Scientist: What is the target?

Colleague: It is bacterial 6-carboxy-5,6,7,8-tetrahydropterin synthase, and the binder is a nanobody.

Scientist: The target sequence is MAAIYTLKILTDFASAHTLRDYPGECRRMHGHNWKLEVEVTAHVLDQQGMAMDFKAIKENARNLCAQLDHRYLNDIPPFDQINPTAENLAAFFYRGLSEKLNNERARVSAITLWETERACVRYTEDQQQ

The starting nanobody is EVQLVESGGGLVQAGGFLRLSCELRGSFSDDADNAWFRQAPGKEREFVAGMQLDGNTIEFVKGRFTISRDNAKSTVYLQMSSLKPEDTAIYFCARIEFTYSGGRYNFRTYWGRGTQVTVSS

Structure prediction before any mutation:
């Protein structure tokens, strides 16, 4: 029997964005209060019985959010070149947090980014473990 | 090309209020959104408030800062109340003008010079 542990933390940030090459009203400047969920998955625990310290996950997530918080996303690479959509933001968080958190025991397994209280994007990558 | 001229900044006591003005001069497109940003020393520029062409607003400083406009005067305002030392910054107005050319929607952002707001404790 193989156990799987998935840890989740939540945080948030606010930003504004304008969408390029879009024919509808969504192209206009919009503000959102984004909610970010970070999932970290591990198959083994350390000697203290932990997959990863929740504080470490939360601190790294908050640090990455701080780069975008209260900002106009179109000013911030890569969103100066690609549209700052919920999909592209979710990928940005997934890749940025994977770089900071992934180790031999545990990996970022999903990012869920809420654009509103009722709509979100869940971003995962195919089995890379 | 549009020129944006901010005014109304200055020194104010904490708890006070100010109204910033952004006058649109020169040649400008009607298909545009307007915004206020701020930048404190050593920090990145922040979005403060915005207004779409149809009057819909986005306000990040909840309950304290309100964006408005007077189309007859070609002027956009930021009404600031309950000011705190943390609000000390250079405030910039911005205009996002939309274009349609070659079958593509695009936009260009224009910036004012900024006006200093200093809130003393």
């Amino acid at each position: 029997m193989a156990a799987i542990y998935t840890l989740k933390i939540l945080t948030d940030f606010a930003s504004a964005h304008t969408l390029r090459d879009y024919p509808g009203e969504c192209r206009r400047m919009h503000g959102h209060n984004w909610k970010l969920e970070v999932e970290v998955t591990a198959h083994v625990l350390d000697q203290q019985g932990m997959a990863m310290d929740f504080k470490a996950i939360k601190e790294n997530a908050r640090n990455l959010c701080a780069q975008l918080d209260h900002r106009y996303l179109n000013d911030i690479p890569p969103f100066d070149q690609i549209n700052p959509t919920a999909e592209n933001l979710a990928a940005f968080f997934y890749r940025g947090l994977s770089e900071k958190l992934n180790n031999e025991r545990a990996r970022v397994s999903a990012i869920t980014l809420w654009e509103t209280e009722r709509a979100c994007v869940r971003y995962t990558e195919d089995q890379q473990q | 090309e549009v020129q944006l001229v901010e005014s109304g900044g200055g020194l104010v006591q904490a708890g006070g209020f100010l109204r910033l003005s952004c006058e649109l001069r020169g040649s400008f497109s009607d298909d545009a959104d307007n915004a206020w940003f701020r930048q404190a020393p050593g920090k990145e520029r922040e979005f403060v408030a915005g207004m779409q062409l149809d009057g819909n607003t986005i306000e990040f400083v909840k309950g304290r800062f309100t964006i408005s406009r007077d189309n007859a005067k070609s002027t956009v305002y930021l009404q600031m109340s309950s000011l705190k030392p943390e609000d000390t910054a250079i405030y910039f107005c911005a205009r996002i003008e939309f274009t349609y050319s070659g079958g593509r929607y695009n936009f260009r952002t224009y910036w004012g010079r900024g006006t200093q707001v200093t809130v003393s404790s």

Numbering is sequential along each chain, with no antibody scheme. Where is the site?

Colleague: It covers the target's Ala14 to Ala16 strand, the Thr18 to Pro23 loop, Arg27 to Gly31, and a patch around His70 to Asp75. All structures here are computed, and each mutation's effect is deduced from how favorably the modelled interface is rated, with nothing measured. Each design is compared with the template, the best so far.

Scientist: What happens with the binder's Asp31 to His and Leu53 to Ser?

Colleague: The pair is expected to reduce affinity. Asp31 in CDR1 forms salt bridges with the target's Arg27 and Arg28, while histidine finds no stable partner. In CDR2, Ser53 trades packing against that Arg28 for a hydrogen bond. Losing the charge pairing is a plausible cause, though the mutations are not separated.

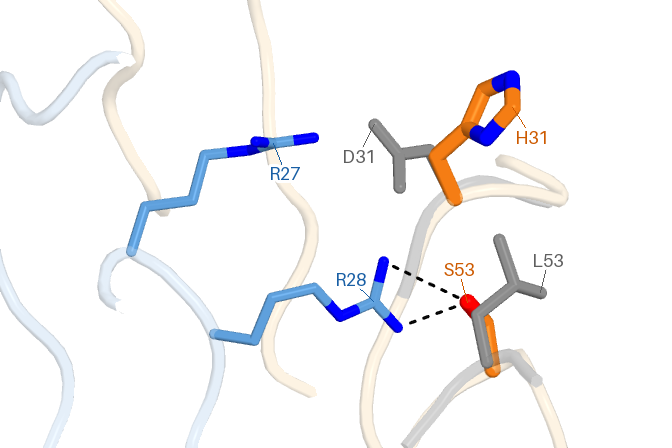
Asp31 to His and Leu53 to Ser near the target's Arg27 and Arg28, with old side chains gray, new ones orange and target residues blue. In every panel, a dashed line is a polar contact in that particular model; the text follows the consensus of the predictions, so the two can differ.

Scientist: And Leu53 to Glu with Ile96 to Phe?

Colleague: That is predicted to destabilize the complex greatly. Glu53 hardly reaches the target's Arg28, despite the complementary charge. Phe96 in CDR3 lies against the target's Met29 and Tyr72, as isoleucine does, but the binder's Gln52 loses its hydrogen bond to the target's His30. The larger ring may disturb the fit, although either mutation could be responsible.

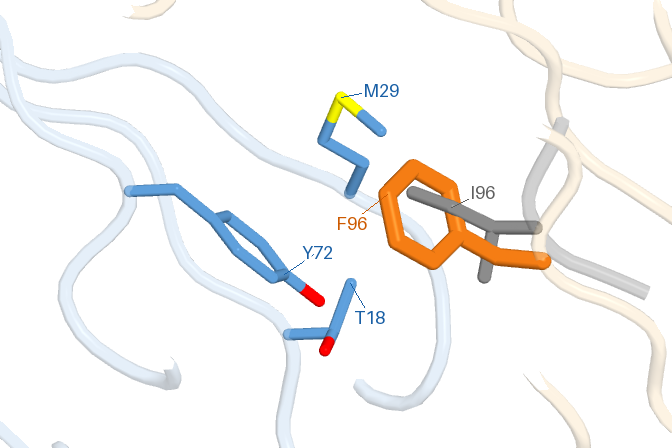
Ile96 to Phe beside the target's Thr18, Met29 and Tyr72.

Scientist: What about Ile96 to Val alone?

Colleague: Predicted affinity is about the same. The shorter valine only grazes the target's Met29 and Tyr72, while the binder's Asp33 gains packing on the target's Arg28. A little less bulk seems tolerable here. The template keeps isoleucine.

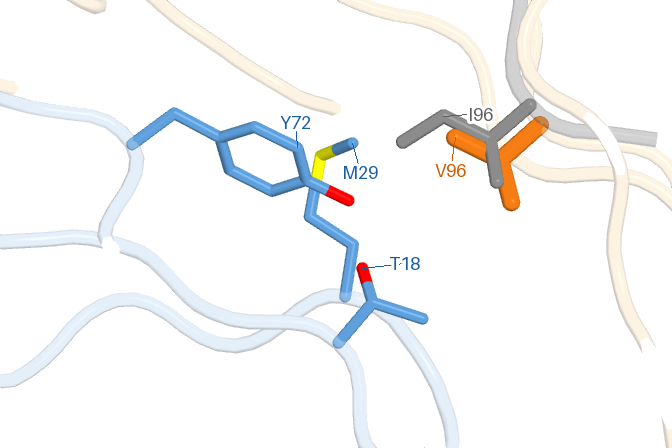
Ile96 to Val with the target's Thr18, Met29 and Tyr72.

Scientist: How do Asp33 to Arg and Phe107 to Met fare?

Colleague: They are expected to hurt badly. Asp33 in CDR1 has a salt bridge to the target's Arg28 and a hydrogen bond to its Met29 backbone. Arginine bonds to the target's Arg27 backbone instead, bringing like charges together. In CDR3, Phe107 rests on the target's Thr18 and Arg20, whereas methionine lies on its Tyr72 and Asn74. Both repulsion and the lost aromatic packing could contribute.

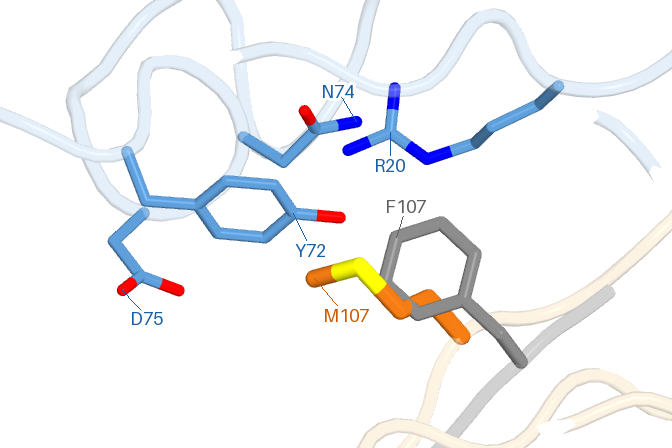
Phe107 to Met with the target's Arg20, Tyr72, Asn74 and Asp75, the old binder overlaid on the new pose.

Scientist: What do Gly50 to Met and Tyr105 to Arg do?

Colleague: A large drop in affinity is expected. Gly50 in CDR2 just brushes the target's Met29, and Tyr105 in CDR3 packs against the target's Tyr22, Pro23 and Arg27. The mutant has no reliable placement, so its contacts are unknown. Crowding at position 50, or a positive charge near the target's Arg27, might explain it.

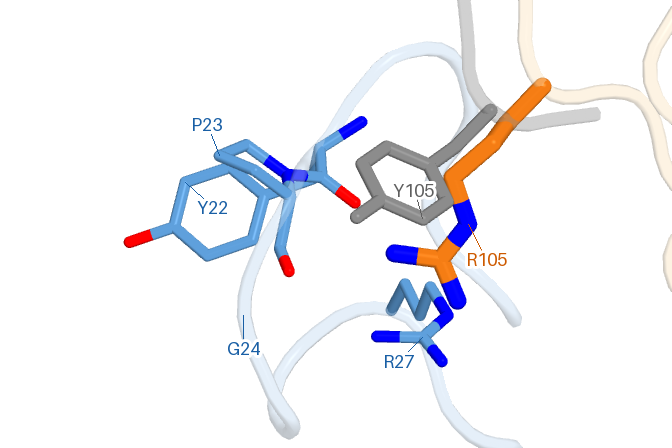
Tyr105 to Arg near the target's Tyr22, Pro23 and Arg27, with the variant overlaid on the template's pose.

Scientist: And Asn34 to Leu with Met51 to Glu?

Colleague: These are expected neither to help nor to hurt appreciably. The positions, in CDR1 and CDR2, make only glancing contact with the target's Met29 before and after, which probably explains why such different chemistry matters little. Neither is kept.

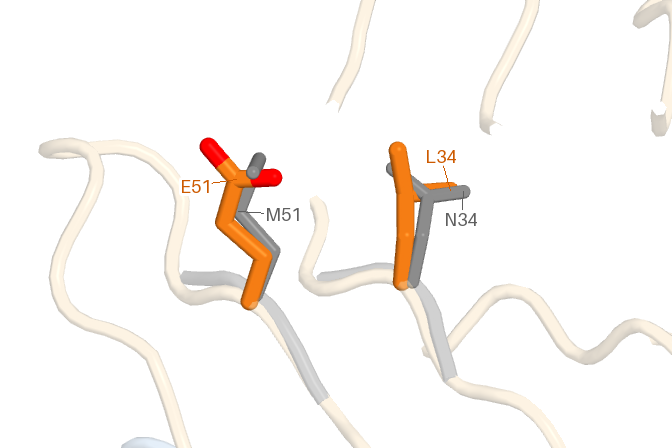
Asn34 to Leu and Met51 to Glu, with no target residue near enough to draw.

Scientist: What about Ala32 to Gln and Leu53 to Asn?

Colleague: The complex is predicted to be about as stable as before. Position 32 in CDR1 skims the target's Arg28 with either side chain, and Asn53 gives up most of leucine's contact with that arginine. Leucine's packing therefore looks dispensable. The template stays as it is.

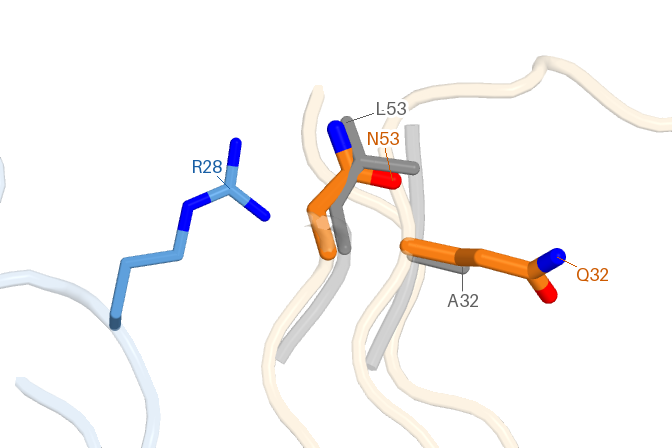
Ala32 to Gln and Leu53 to Asn beside the target's Arg28.

Scientist: How about Asp33 to Ala with Asn34 to Gln?

Colleague: This design is predicted to destabilize the complex severely. Alanine cannot make Asp33's salt bridge to the target's Arg28 or its hydrogen bond to the target's Met29 backbone. The nanobody shifts, and its Asp31 also loses the bridge to that arginine. Gln34 remains marginal, as asparagine and leucine are, so I suspect the missing aspartate.

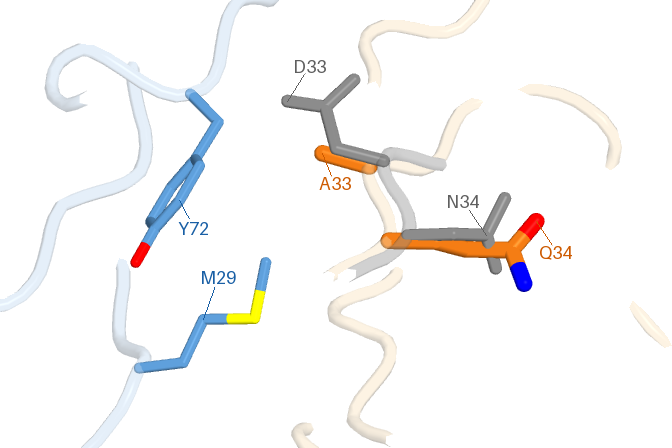
Asp33 to Ala and Asn34 to Gln with the target's Met29 and Tyr72, the old binder overlaid on the new pose.

Scientist: What does Gly50 to Arg do by itself?

Colleague: It is expected to reduce affinity sharply. Glycine sits close to the target's Met29, and with arginine there the nanobody cannot be placed with confidence. The methionine design behaves the same way, which suggests that there is no room for a long side chain, charged or neutral.

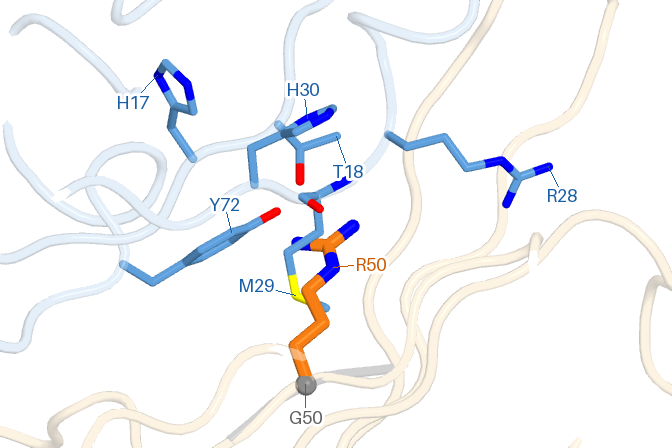
Gly50 to Arg near the target's Thr18, Arg28, Met29, His30 and Tyr72, with the variant overlaid on the template's pose.

Scientist: And Leu53 to Val with Tyr105 to Asp?

Colleague: Little change in affinity is expected. Val53 still leans on the target's Arg28. Asp105 loses the ring's contacts with the target's Tyr22 and Arg27, but packs on its Asp21 and Pro23 and retains the backbone-to-backbone hydrogen bond with that Asp21. The main chain may matter more than the ring here. Neither mutation is carried forward.

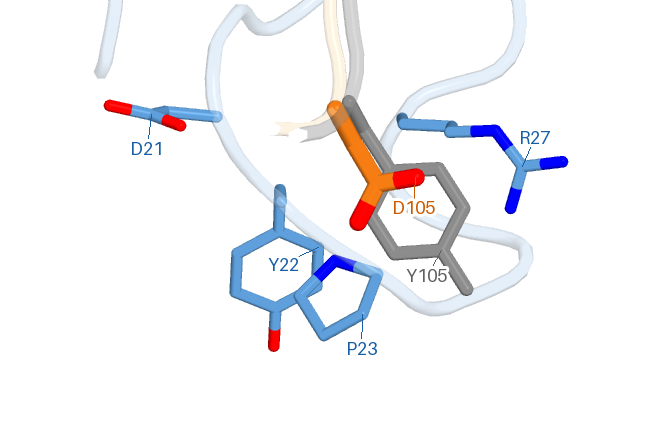
Tyr105 to Asp with the target's Asp21, Tyr22, Pro23 and Arg27.

Scientist: What comes of Ile58 to Tyr and Arg108 to Lys?

Colleague: Together they are expected to enhance affinity, and both enter the template. Ile58 in CDR2 touches the target's Met29, His30 and Gly31, while tyrosine covers just His30 and Gly31. A flat ring may suit a histidine and the exposed backbone of a glycine. Position 108 in CDR3 has no lasting contact either way, so Tyr58 is the likelier contributor, though it is not isolated.

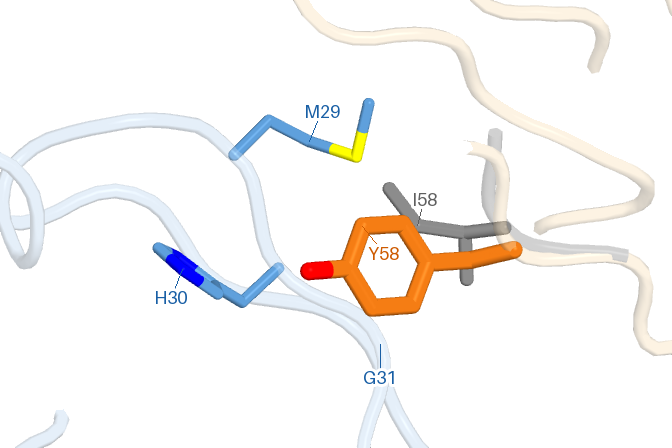
Ile58 to Tyr against the target's Met29, His30 and Gly31.

Scientist: What about Phe98 to Tyr?

Colleague: It is predicted to stabilize the complex, and it joins the template. This CDR3 ring keeps its packing on the target's Thr18 and Arg28, leaves its Arg27, and gains a hydrogen bond to its Met29 backbone, while the binder's Asp33 loses its own bond there. The binder's Asn106 and Phe107 also gain hydrogen bonds to the target's Arg20. The added hydroxyl may anchor the ring and settle the loop.

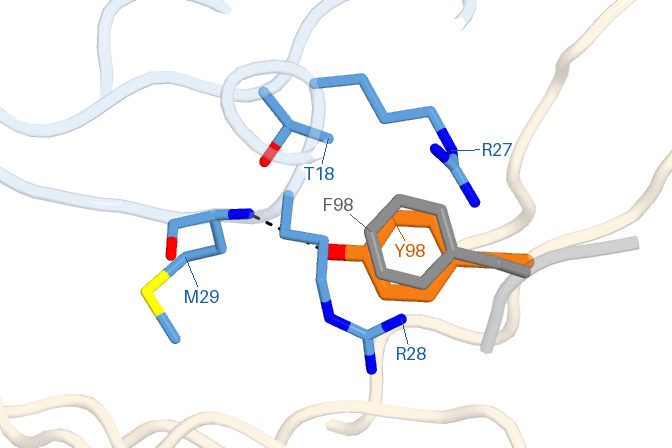
Phe98 to Tyr among the target's Thr18, Arg27, Arg28 and Met29.

Scientist: And Asp33 to Trp?

Colleague: That is expected to hurt a great deal. Aspartate pairs with the target's Arg28 and packs on its Met29, whereas the tryptophan design has no dependable pose. Designs with a positive, a small or a bulky residue here all fare poorly, pointing to a need for the compact negative side chain.

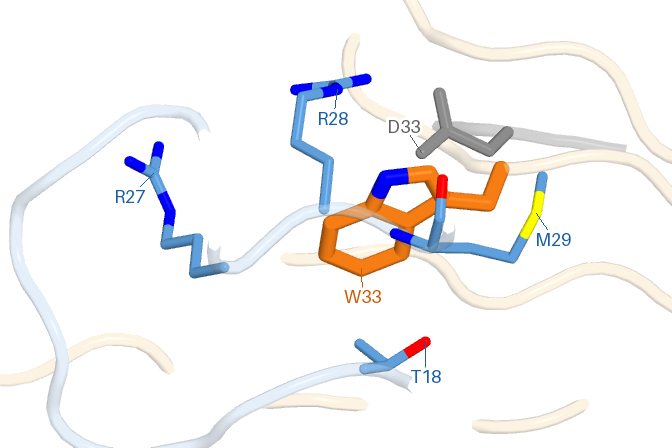
Asp33 to Trp near the target's Thr18, Arg27, Arg28 and Met29, with the variant overlaid on the template's pose.

Scientist: How do Asn106 to Lys and Thr109 to Ile fare?

Colleague: This CDR3 pair is expected to help, and the template takes both. Thr109 scarcely meets the target's Tyr72, but isoleucine packs against it. Lys106 loses asparagine's hydrogen bond to the target's Arg20. At the target's Asp21, the binder's Arg104 swaps a salt bridge for packing, and Tyr105 adds a backbone hydrogen bond. Hydrophobic contact with the tyrosine ring may outweigh the losses, but neither mutation can be credited alone.

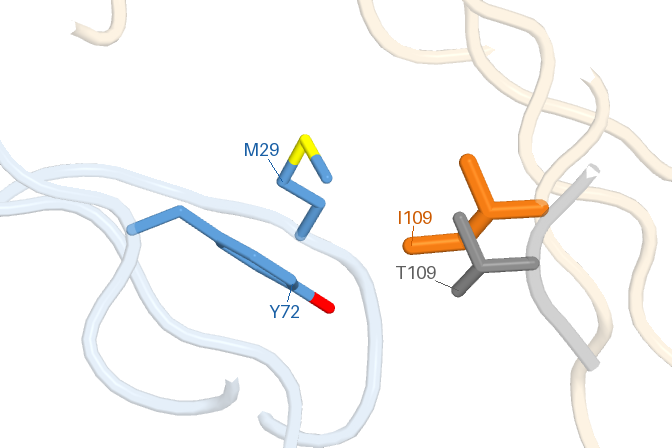
Thr109 to Ile with the target's Met29 and Tyr72.

Scientist: What about Tyr98 to Ser with Arg104 to Phe?

Colleague: The combination is predicted to destabilize the complex, so the template stands. Ser98 loses the ring's packing on the target's Arg28 and the hydrogen bond to its Met29 backbone. Phe104 packs on the target's Asp21 as arginine does, but the binder's Tyr105 loosens its hold on that loop. Serine is probably too short to stand in for tyrosine, though Phe104 may share the blame.

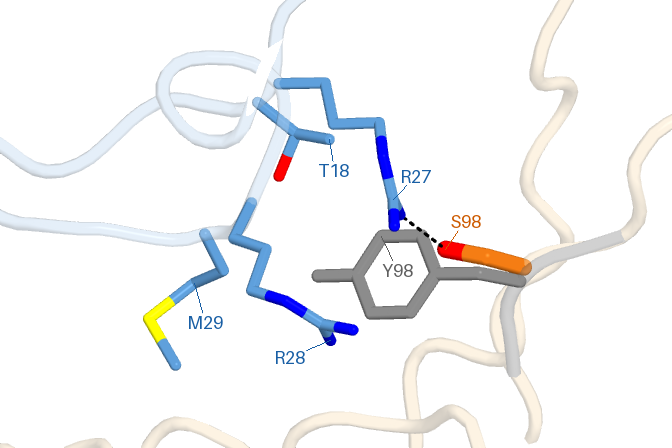
Tyr98 to Ser with the target's Thr18, Arg27, Arg28 and Met29.

Scientist: Which design is best overall?

Colleague: The one carrying Ile58 to Tyr, Phe98 to Tyr, Asn106 to Lys, Arg108 to Lys and Thr109 to Ile. It has a confidently modelled interface and is expected to bind far better than the start. Its sequence is EVQLVESGGGLVQAGGFLRLSCELRGSFSDDADNAWFRQAPGKEREFVAGMQLDGNTYEFVKGRFTISRDNAKSTVYLQMSSLKPEDTAIYFCARIEYTYSGGRYKFKIYWGRGTQVTVSS

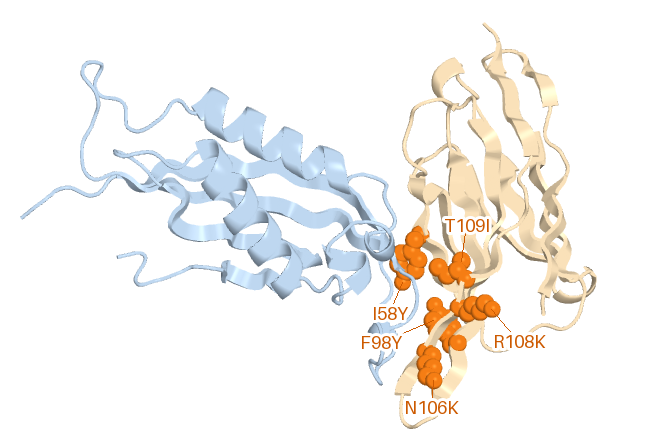
The whole final complex, with the target pale blue, the binder pale orange and side chains that differ from the start as orange spheres.

Scientist: So what does this target want from a binder?

Colleague: The predictions favor aspartates at binder positions 31 and especially 33, facing the target's Arg28. They favor tyrosine at 98 to reach the target's Met29 backbone and, less certainly, tyrosine at 58 over its His30 and Gly31 and isoleucine at 109 against its Tyr72. An aliphatic residue suits 96. The binder's backbone at 105 and ring at 107 hold the target's Thr18 to Pro23 loop.

The framework contributes too, although it is never mutated here. The binder's Phe37, Phe47 and Phe60 provide aromatic packing, and its Glu44 and Arg45 pair with the target's Arg71 and Asp75. Binder positions 32, 34, 51 and 53 tolerate some variation. The predictions argue against replacing Asp33, putting a long side chain at Gly50 and, more tentatively, enlarging Ile96 or removing the ring at 98.